# A minibinder for a DUF2383 domain-containing protein

The binder covered a largely helical surface of a DUF2383 domain-containing protein from Bacillaceae, where methionines and aromatic rings lay among charged side chains. No design was made or assayed: all structures and outcomes were computed.

Target sequence: MENQEKVINELNGFLKGRYMGIHQLENLIYVVEDQSIKNILQDLQQTYKQHAILVAERIQNLGGKPKDGVGFTGTMAEWMSSLKGYPDGNKNILELVKNREAIYGIEYSEEIVKGDLDEESKQLIESIIDEDRQIKERLQTIMETY

Starting binder, 74 residues: EPDMSPAQIRREAFNTGEYEGDPEALARHLARLLRRARRQGFSQRDLNNLSDIIYYLLKDAFSRDEIAEIIRRA

The two are predicted to dock like this:
């Protein structure tokens, strides 16, 4: 198990990225007025939270300590330039979320599975990618109704 | 020095285990990634996304103004 520390580091990197996504969704949910859009964002946030739970548990089973999401107070909203000018309109909000899902949910995760992961961790991240692809397709379909 | 995709740069940014307990080294690592992204001509959207990652990763060790300066100088 020469690379166990490398696997834990990769999964903690994934976990940090997922927590960032959870907080970005929190900020969007706070500012969005359309309840149907708010519900879509809340569903996505729940999916991200479930992914974080699974990855944190995998880290524990590898003997590592998962990073937590504690400490993401309101100062994050003040710092994030991409959150400062939220797009106006339902379609533009959904497009922002779909593009973030493509970048952070799919492309980033695909780079992680190329890296230093054991087989069980790789299969976990691949299942998450499959879910993220389905989410992206759903967001695209919803966008087309606007 | 082969070009890195935005996804590859983000993976390197989030892989912080090497810098555990050394926030100055982490800040230098992230600044190097941002400089590389700028030199490669990343879109403003991709640069903003990377800046958001940098703020997120450094906020526990650096003030808002310090992080803004790190980003500006990179």
């Amino acid at each position: 198990m020469e690379n166990q520390e490398k696997v834990i580091n990769e999964l903690n990197g994934f976990l940090k990225g997922r927590y960032m996504g959870i907080h970005q969704l929190e900020n969007l949910i706070y500012v969005v007025e359309d309840q149907s859009i708010k519900n879509i964002l809340q569903d996505l946030q729940q999916t991200y939270k479930q992914h974080a739970i699974l990855v944190a548990e995998r880290i524990q089973n590898l003997g590592g300590k998962p990073k937590d999401g504690v400490g993401f107070t309101g100062t994050m909203a003040e710092w994030m330039s991409s959150l400062k000018g939220y797009p106006d309109g339902n379609k533009n909000i959904l497009e922002l979320v779909k593009n973030r899902e493509a970048i952070y949910g799919i492309e980033y995760s695909e780079e992680i599975v190329k890296g230093d992961l054991d087989e069980e961790s790789k299969q976990l991240i691949e299942s998450i990618i499959d879910e993220d692809r389905q989410i992206k397709e759903r967001l695209q379909t919803i966008m087309e109704t606007y | 020095e082969p070009d890195m995709s935005p996804a590859q740069i983000r993976r390197e940014a989030f892989n912080t285990g090497e810098y555990e307990g050394d926030p100055e080294a982490l800040a230098r690592h992230l600044a190097r990634l941002l400089r590389r992204a700028r030199r490669q001509g990343f879109s403003q959207r991709d640069l903003n996304n990377l800046s958001d990652i940098i703020y997120y990763l450094l906020k526990d060790a650096f003030s808002r103004d310090e992080i803004a300066e790190i980003i500006r100088r990179a």

The binder faced this surface mainly with helices 1 and 3 and the loop after helix 1. Each variant was built from, and compared with, the best design so far. Residues belong to the binder unless marked as the target's.

## Q8→F/F14→Y/Y55→E/Y56→L

With these four edits, the modelled interface deteriorated sharply. In helix 1, Q8 had touched target E111, and F14 had lain across target G13, K16, G17, M20 and Y108. In helix 3, Y55 had met target W79, and Y56 target Y19, M20, F72 and M76. No reliable pose emerged, so the loss could not be assigned to one edit.

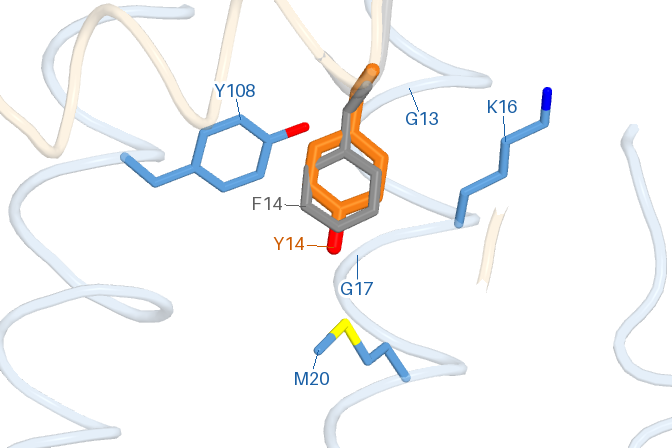
F14→Y, laid onto the earlier pose near target G13, G17 and Y108, with the old side chain gray, the new one orange and target residues blue. Dashes in these pictures mark polar contacts in a single prediction; the text goes by what most predictions agree on, which may be fewer bonds.

## Q8→V/R10→L

This pair was predicted to be harmless. V8 still touched target E111. In helix 1, L10 kept arginine's contact with target Y104 but lost target I103 and the salt bridge to target E107, suggesting that this bridge contributed little. Neither edit was kept.

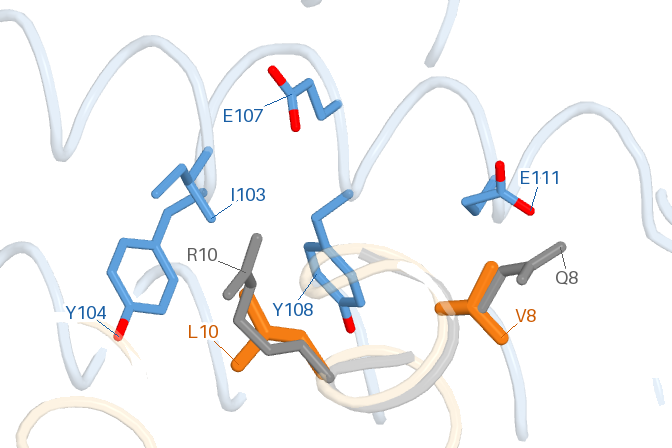
Q8→V/R10→L beside target Y104, E107 and E111.

## F14→S/Y56→M

The modelled interaction became much weaker with these substitutions, and no dependable pose was found. Both removed rings that had bordered target M20. Serine, small and polar, probably could not cover the flat patch that the target's glycines offered F14.

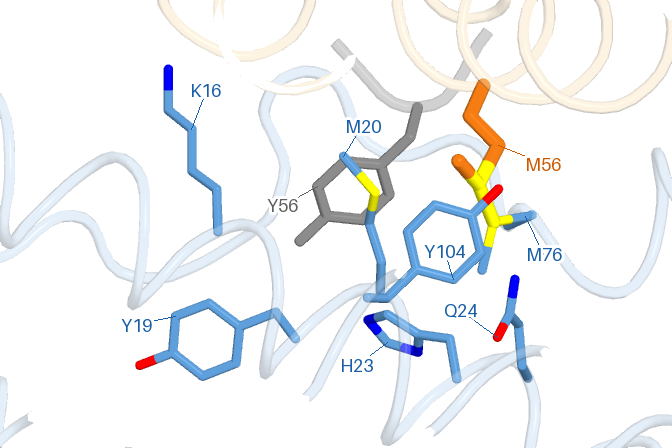
Y56→M near target Y19, M20 and M76.

## T16→D/D52→Q

This variant scored about level. In the loop, D16 turned a hydrogen bond with target K16 into a salt bridge. In helix 3, Q52 gave up packing against target M80 and only grazed target M20 and Q24, while F14 lost target M20. Gains and losses may have cancelled, and the pair was set aside.

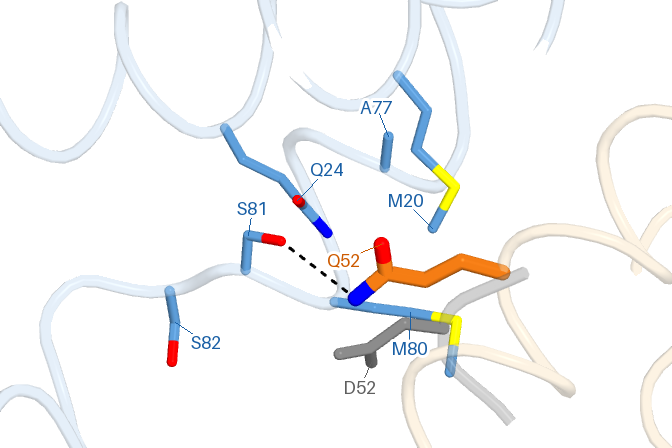
D52→Q near target M20, Q24 and M80.

## R10→S/E20→D

These edits left predicted binding essentially unchanged and were not retained. S10 merely brushed target Y104 and Y108, again suggesting that arginine was dispensable here. In the loop, the shorter D20 preserved the salt bridge to target K67.

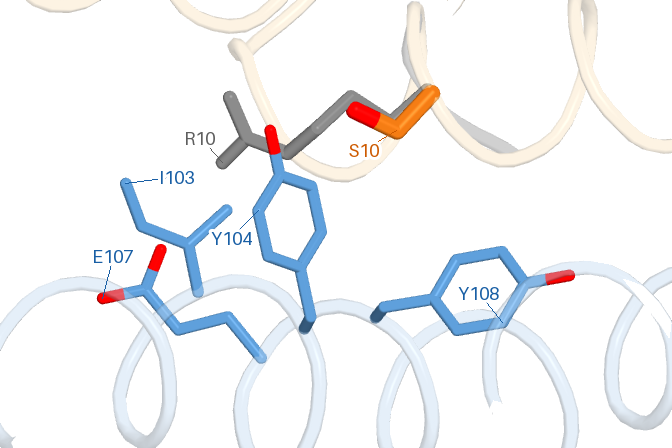
R10→S beside target Y104, E107 and Y108.

## R11→L/F62→V

This combination was predicted to impair binding, and its pose was uncertain. In helix 1, R11 had paired with target E10 while lying against target Y108 and E111, an acidic setting that leucine could not complement. F62, in a loop, had no steady target contact, though an effect on the binder's fold remained possible.

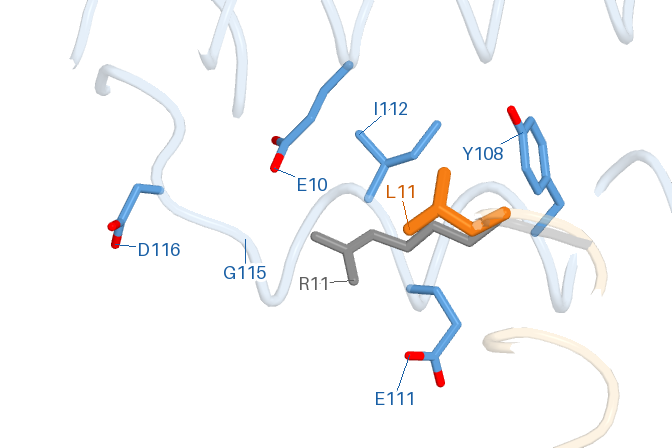
R11→L near target E10, Y108 and E111.

## E20→D/R45→Y/N49→L/Y56→H

The variant was inferior by the score. D20 kept its salt bridge. Along helix 3, Y45 reached target I103, and L49 packed against target R100, I103 and Y104 but lost asparagine's hydrogen bond to the last. H56 retained target M20 and F72 while losing target Y19 and M76. The added packing apparently did not offset the losses.

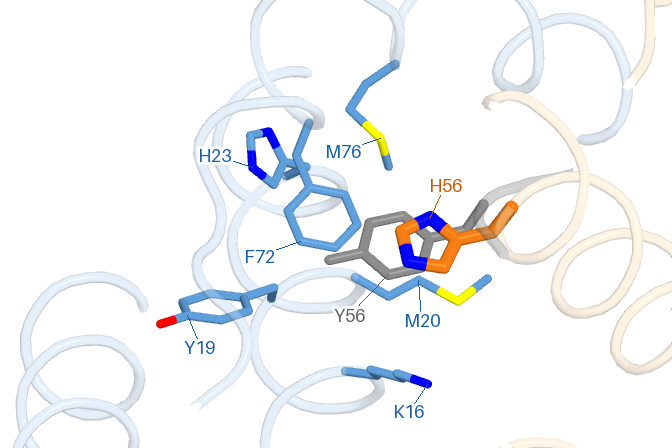
Y56→H among target Y19, M20, F72 and M76.

## Q8→R/R11→F/D52→Y/I53→V

The modelled interface deteriorated under these edits, leaving no trustworthy pose. R11's positive charge was again removed, while the helix 3 edits put a bulky ring where D52 had met target M80 and shortened the side chain that had met target M20. Any of these could have contributed.

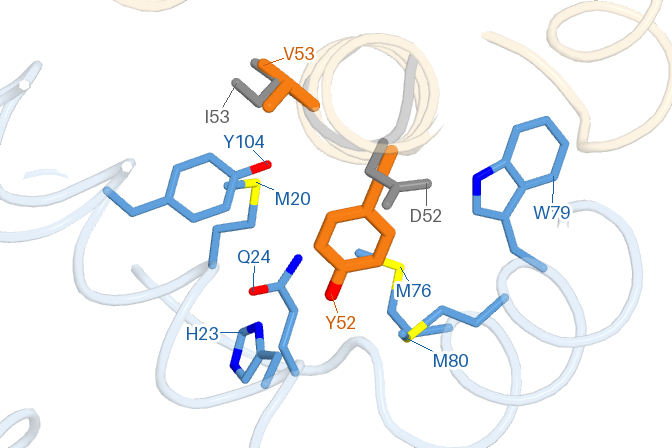
D52→Y/I53→V near target M20 and M80.

## Q8→D/F14→P/N49→Q/I53→E

Together these were predicted to be very harmful, and the pose was unresolved. Proline removed F14's ring and could have distorted the end of helix 1. The other edits placed an acid near target E111, lengthened the hydrogen-bond partner of target Y104 and brought charge to the nonpolar target M20.

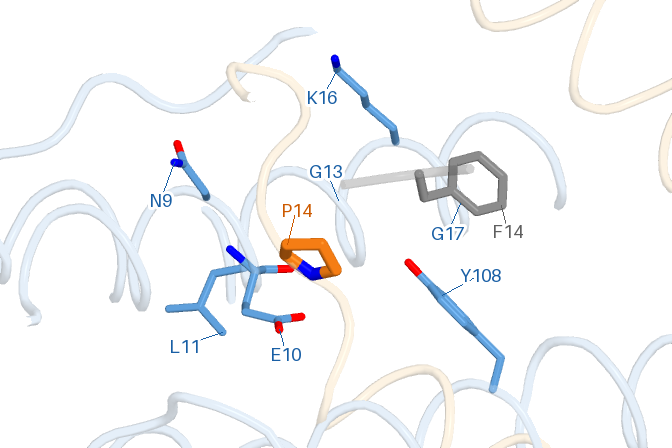
F14→P, laid onto the earlier pose near target G13, K16, G17 and Y108.

## Q8→D/N15→K/G17→T/I53→F

This set made the modelled interaction far weaker, without a credible pose. In the loop, N15 had only skimmed target N9 and E10, and G17 had lacked a steady partner. Phenylalanine may have crowded the space I53 filled beside target M20, but it was not tested alone.

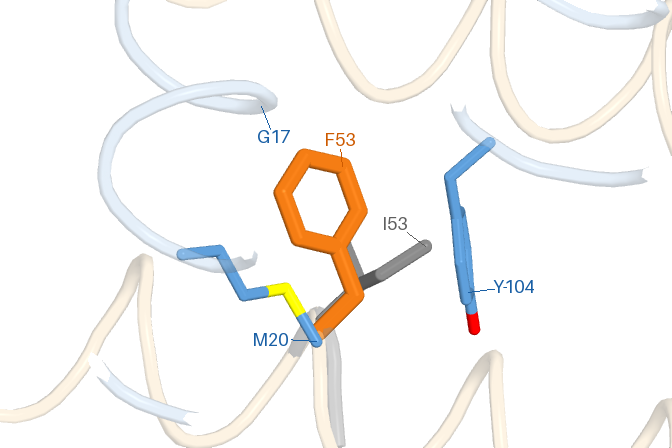
I53→F, laid onto the earlier pose near target G17, M20 and Y104.

## Q8→H/Y56→M

Predicted binding was impaired by this pair. H8 maintained the contact with target E111, whereas M56 held target M20 and F72 but lost target Y19 and M76. F14 also lost target M20. Reduced coverage of this hydrophobic patch seemed the likelier cause.

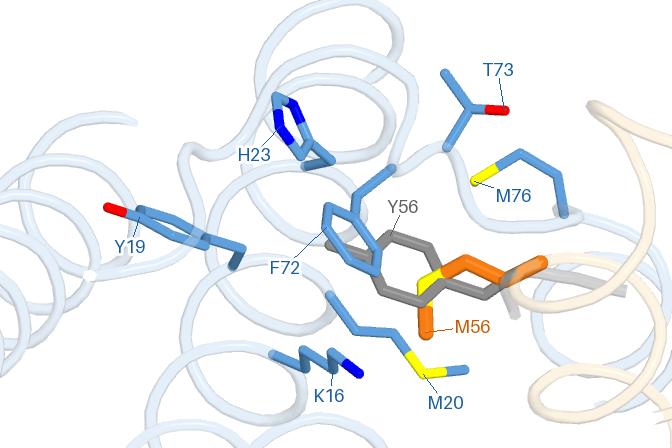
Y56→M among target Y19, M20, F72 and M76.

## G17→R/R45→L

These edits weakened the modelled interaction. R17 reached target E5 and N9, forming a salt bridge with the former, while L45 hardly touched target L96. The pose shifted, R10 hydrogen-bonded to the backbone of target G17, and F14 left target M20. The new polar contacts did not explain the decline.

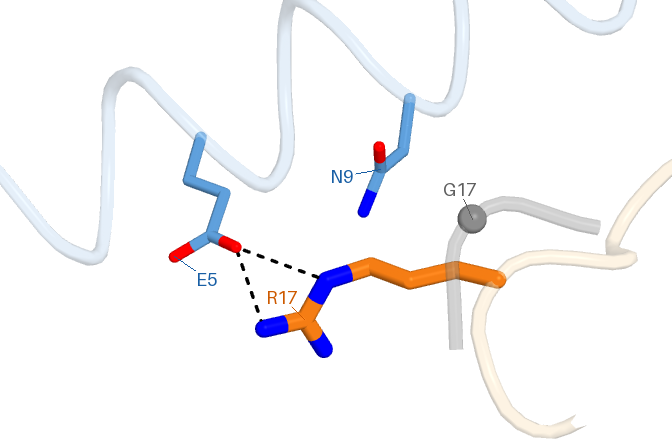
G17→R beside target E5 and N9.

## T16→D/G41→R

With this pair, the modelled interface improved. D16 again formed a salt bridge with target K16, while R41, in a loop, made no steady target contact. The pose shifted, adding hydrogen bonds from R10 to the backbone of target G17, from F14's backbone to target K16, and from N15 to target E10. F14 and Y56 lost target M20, and E20 lost its salt bridge.

Because T16→D had been neutral alongside D52→Q, the bridge could not safely take the credit. Both edits were carried forward.

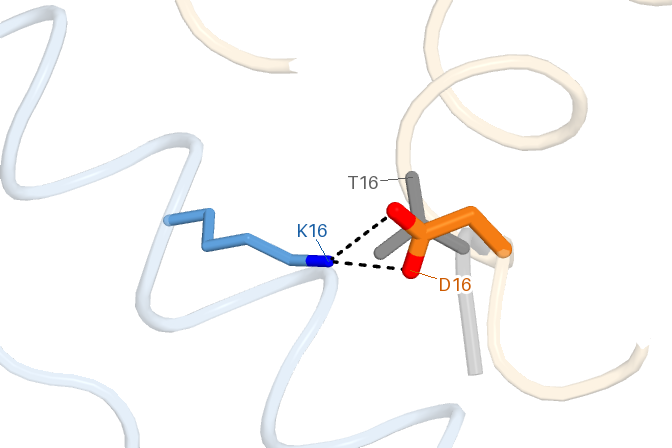
T16→D beside target K16.

## G17→L/Y56→V/L57→N/R64→M

This variant was superior by the score, and all four edits were kept. L17 lay against target E5, K6 and N9, where glycine had offered almost nothing. V56 gave up tyrosine's hydrogen bond to the backbone of target D68 but added target M20 to its contacts with target K16 and F72. In helix 3, N57 replaced packing against target K16 with a hydrogen bond. In helix 4, M64 lost arginine's salt bridge to target E78.

The pose moved again, shedding the three newly acquired hydrogen bonds. F14 regained target M20, D16 hydrogen-bonded to target N9, and Y55 met target T75. The compact valine may have suited this new seating.

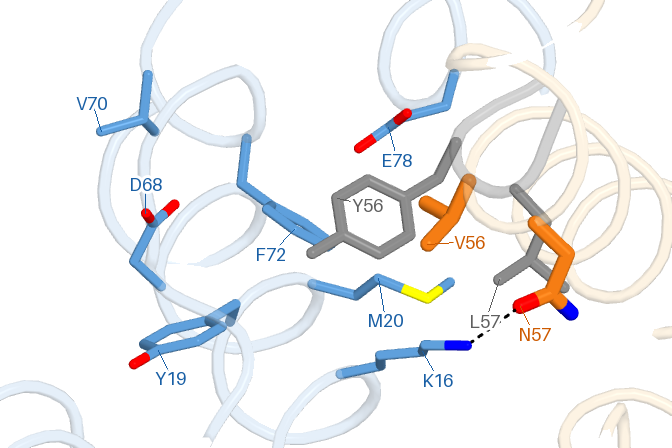
Y56→V/L57→N near target K16, M20 and F72.

## A7→T/N48→H/D52→R/V56→Y

These substitutions were predicted to impair binding severely, and no pose was reliable. A7, in helix 1, had fitted against target E107 and Y108, while N48 and D52, in helix 3, had made only glancing contacts. All four side chains grew, so crowding was plausible; even the original tyrosine might no longer have fitted at position 56.

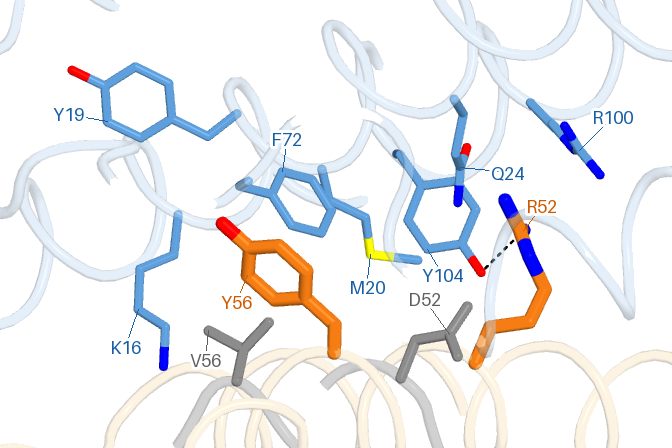
D52→R/V56→Y near target K16, M20, Q24 and F72.

## R10→A/N48→E

This pair was predicted to be helpful and was adopted. A10 kept arginine's contacts with target Y104 and Y108, so a methyl group apparently sufficed. E48 grazed target L83 instead of target S81. Elsewhere, R45 hydrogen-bonded to the backbone of target G85 and N49 to target Q24, although E20 approached the like-charged target E5. Neither edit's share could be isolated.

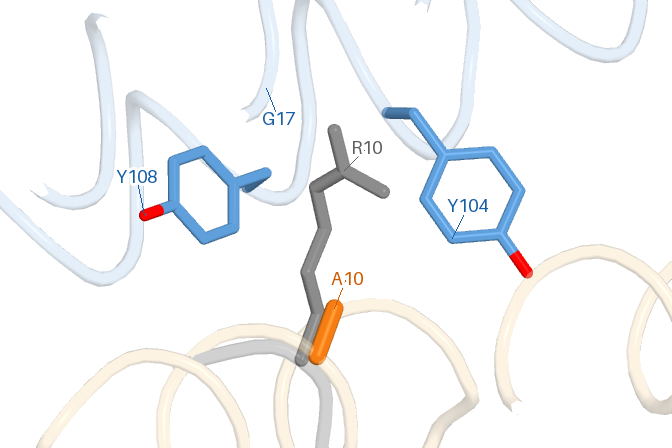
R10→A beside target Y104 and Y108.

## V56→W/N57→K

The modelled interaction grew much weaker with these edits. W56 reached target Y19 and H23, but K57 replaced a hydrogen bond to target K16 with a close approach of like charges. A7 lost target Y108, R11 lost target E111, and D16 lost target N9. Despite new contacts elsewhere, repulsion, bulk or both probably unsettled the fit.

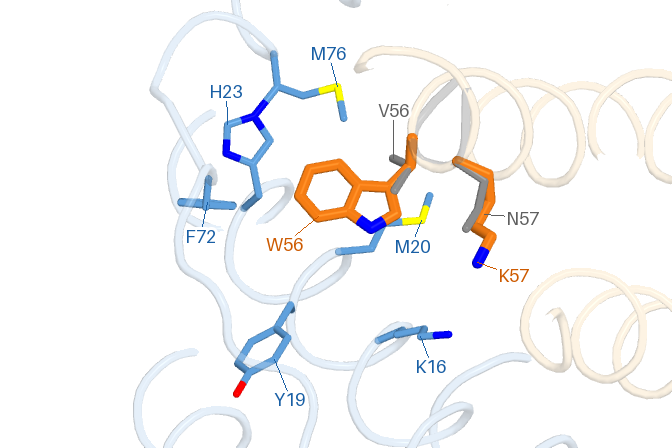
V56→W/N57→K near target K16, Y19, M20 and H23, with the old binder laid onto the new pose.

## What the predictions favored

The best design overall carried R10→A/T16→D/G17→L/G41→R/N48→E/Y56→V/L57→N/R64→M. It was far superior to the start by the score, with a confidently modelled interface.

Final binder: EPDMSPAQIAREAFNDLEYEGDPEALARHLARLLRRARRQRFSQRDLENLSDIIYVNLKDAFSMDEIAEIIRRA

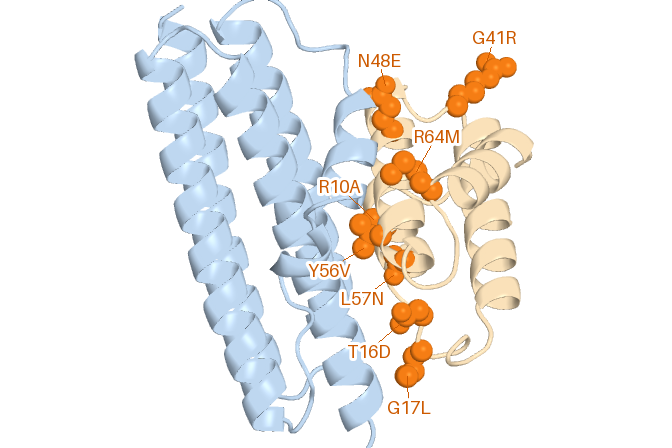
The final complex, with the target pale blue, the binder pale orange and side chains that differ from the start as orange spheres.

The predictions favored a hydrophobic centre: F14 over the target's glycines, with I53 and a compact V56 joining it around target M20. Y55, M64, I67, A68 and I71 gathered around target W79. At the rim, they favored a positive R11 for target E10, an acidic D16 and a neutral, polar N57 for target K16, and L17 against the target's first helix. Position 10 needed no charge, and alanine served.

Every variant replacing R11, F14 or I53 fared worse, though always with other edits present. The predictions likewise argued against positive charge beside target K16 and, in the final pose, a large ring at position 56.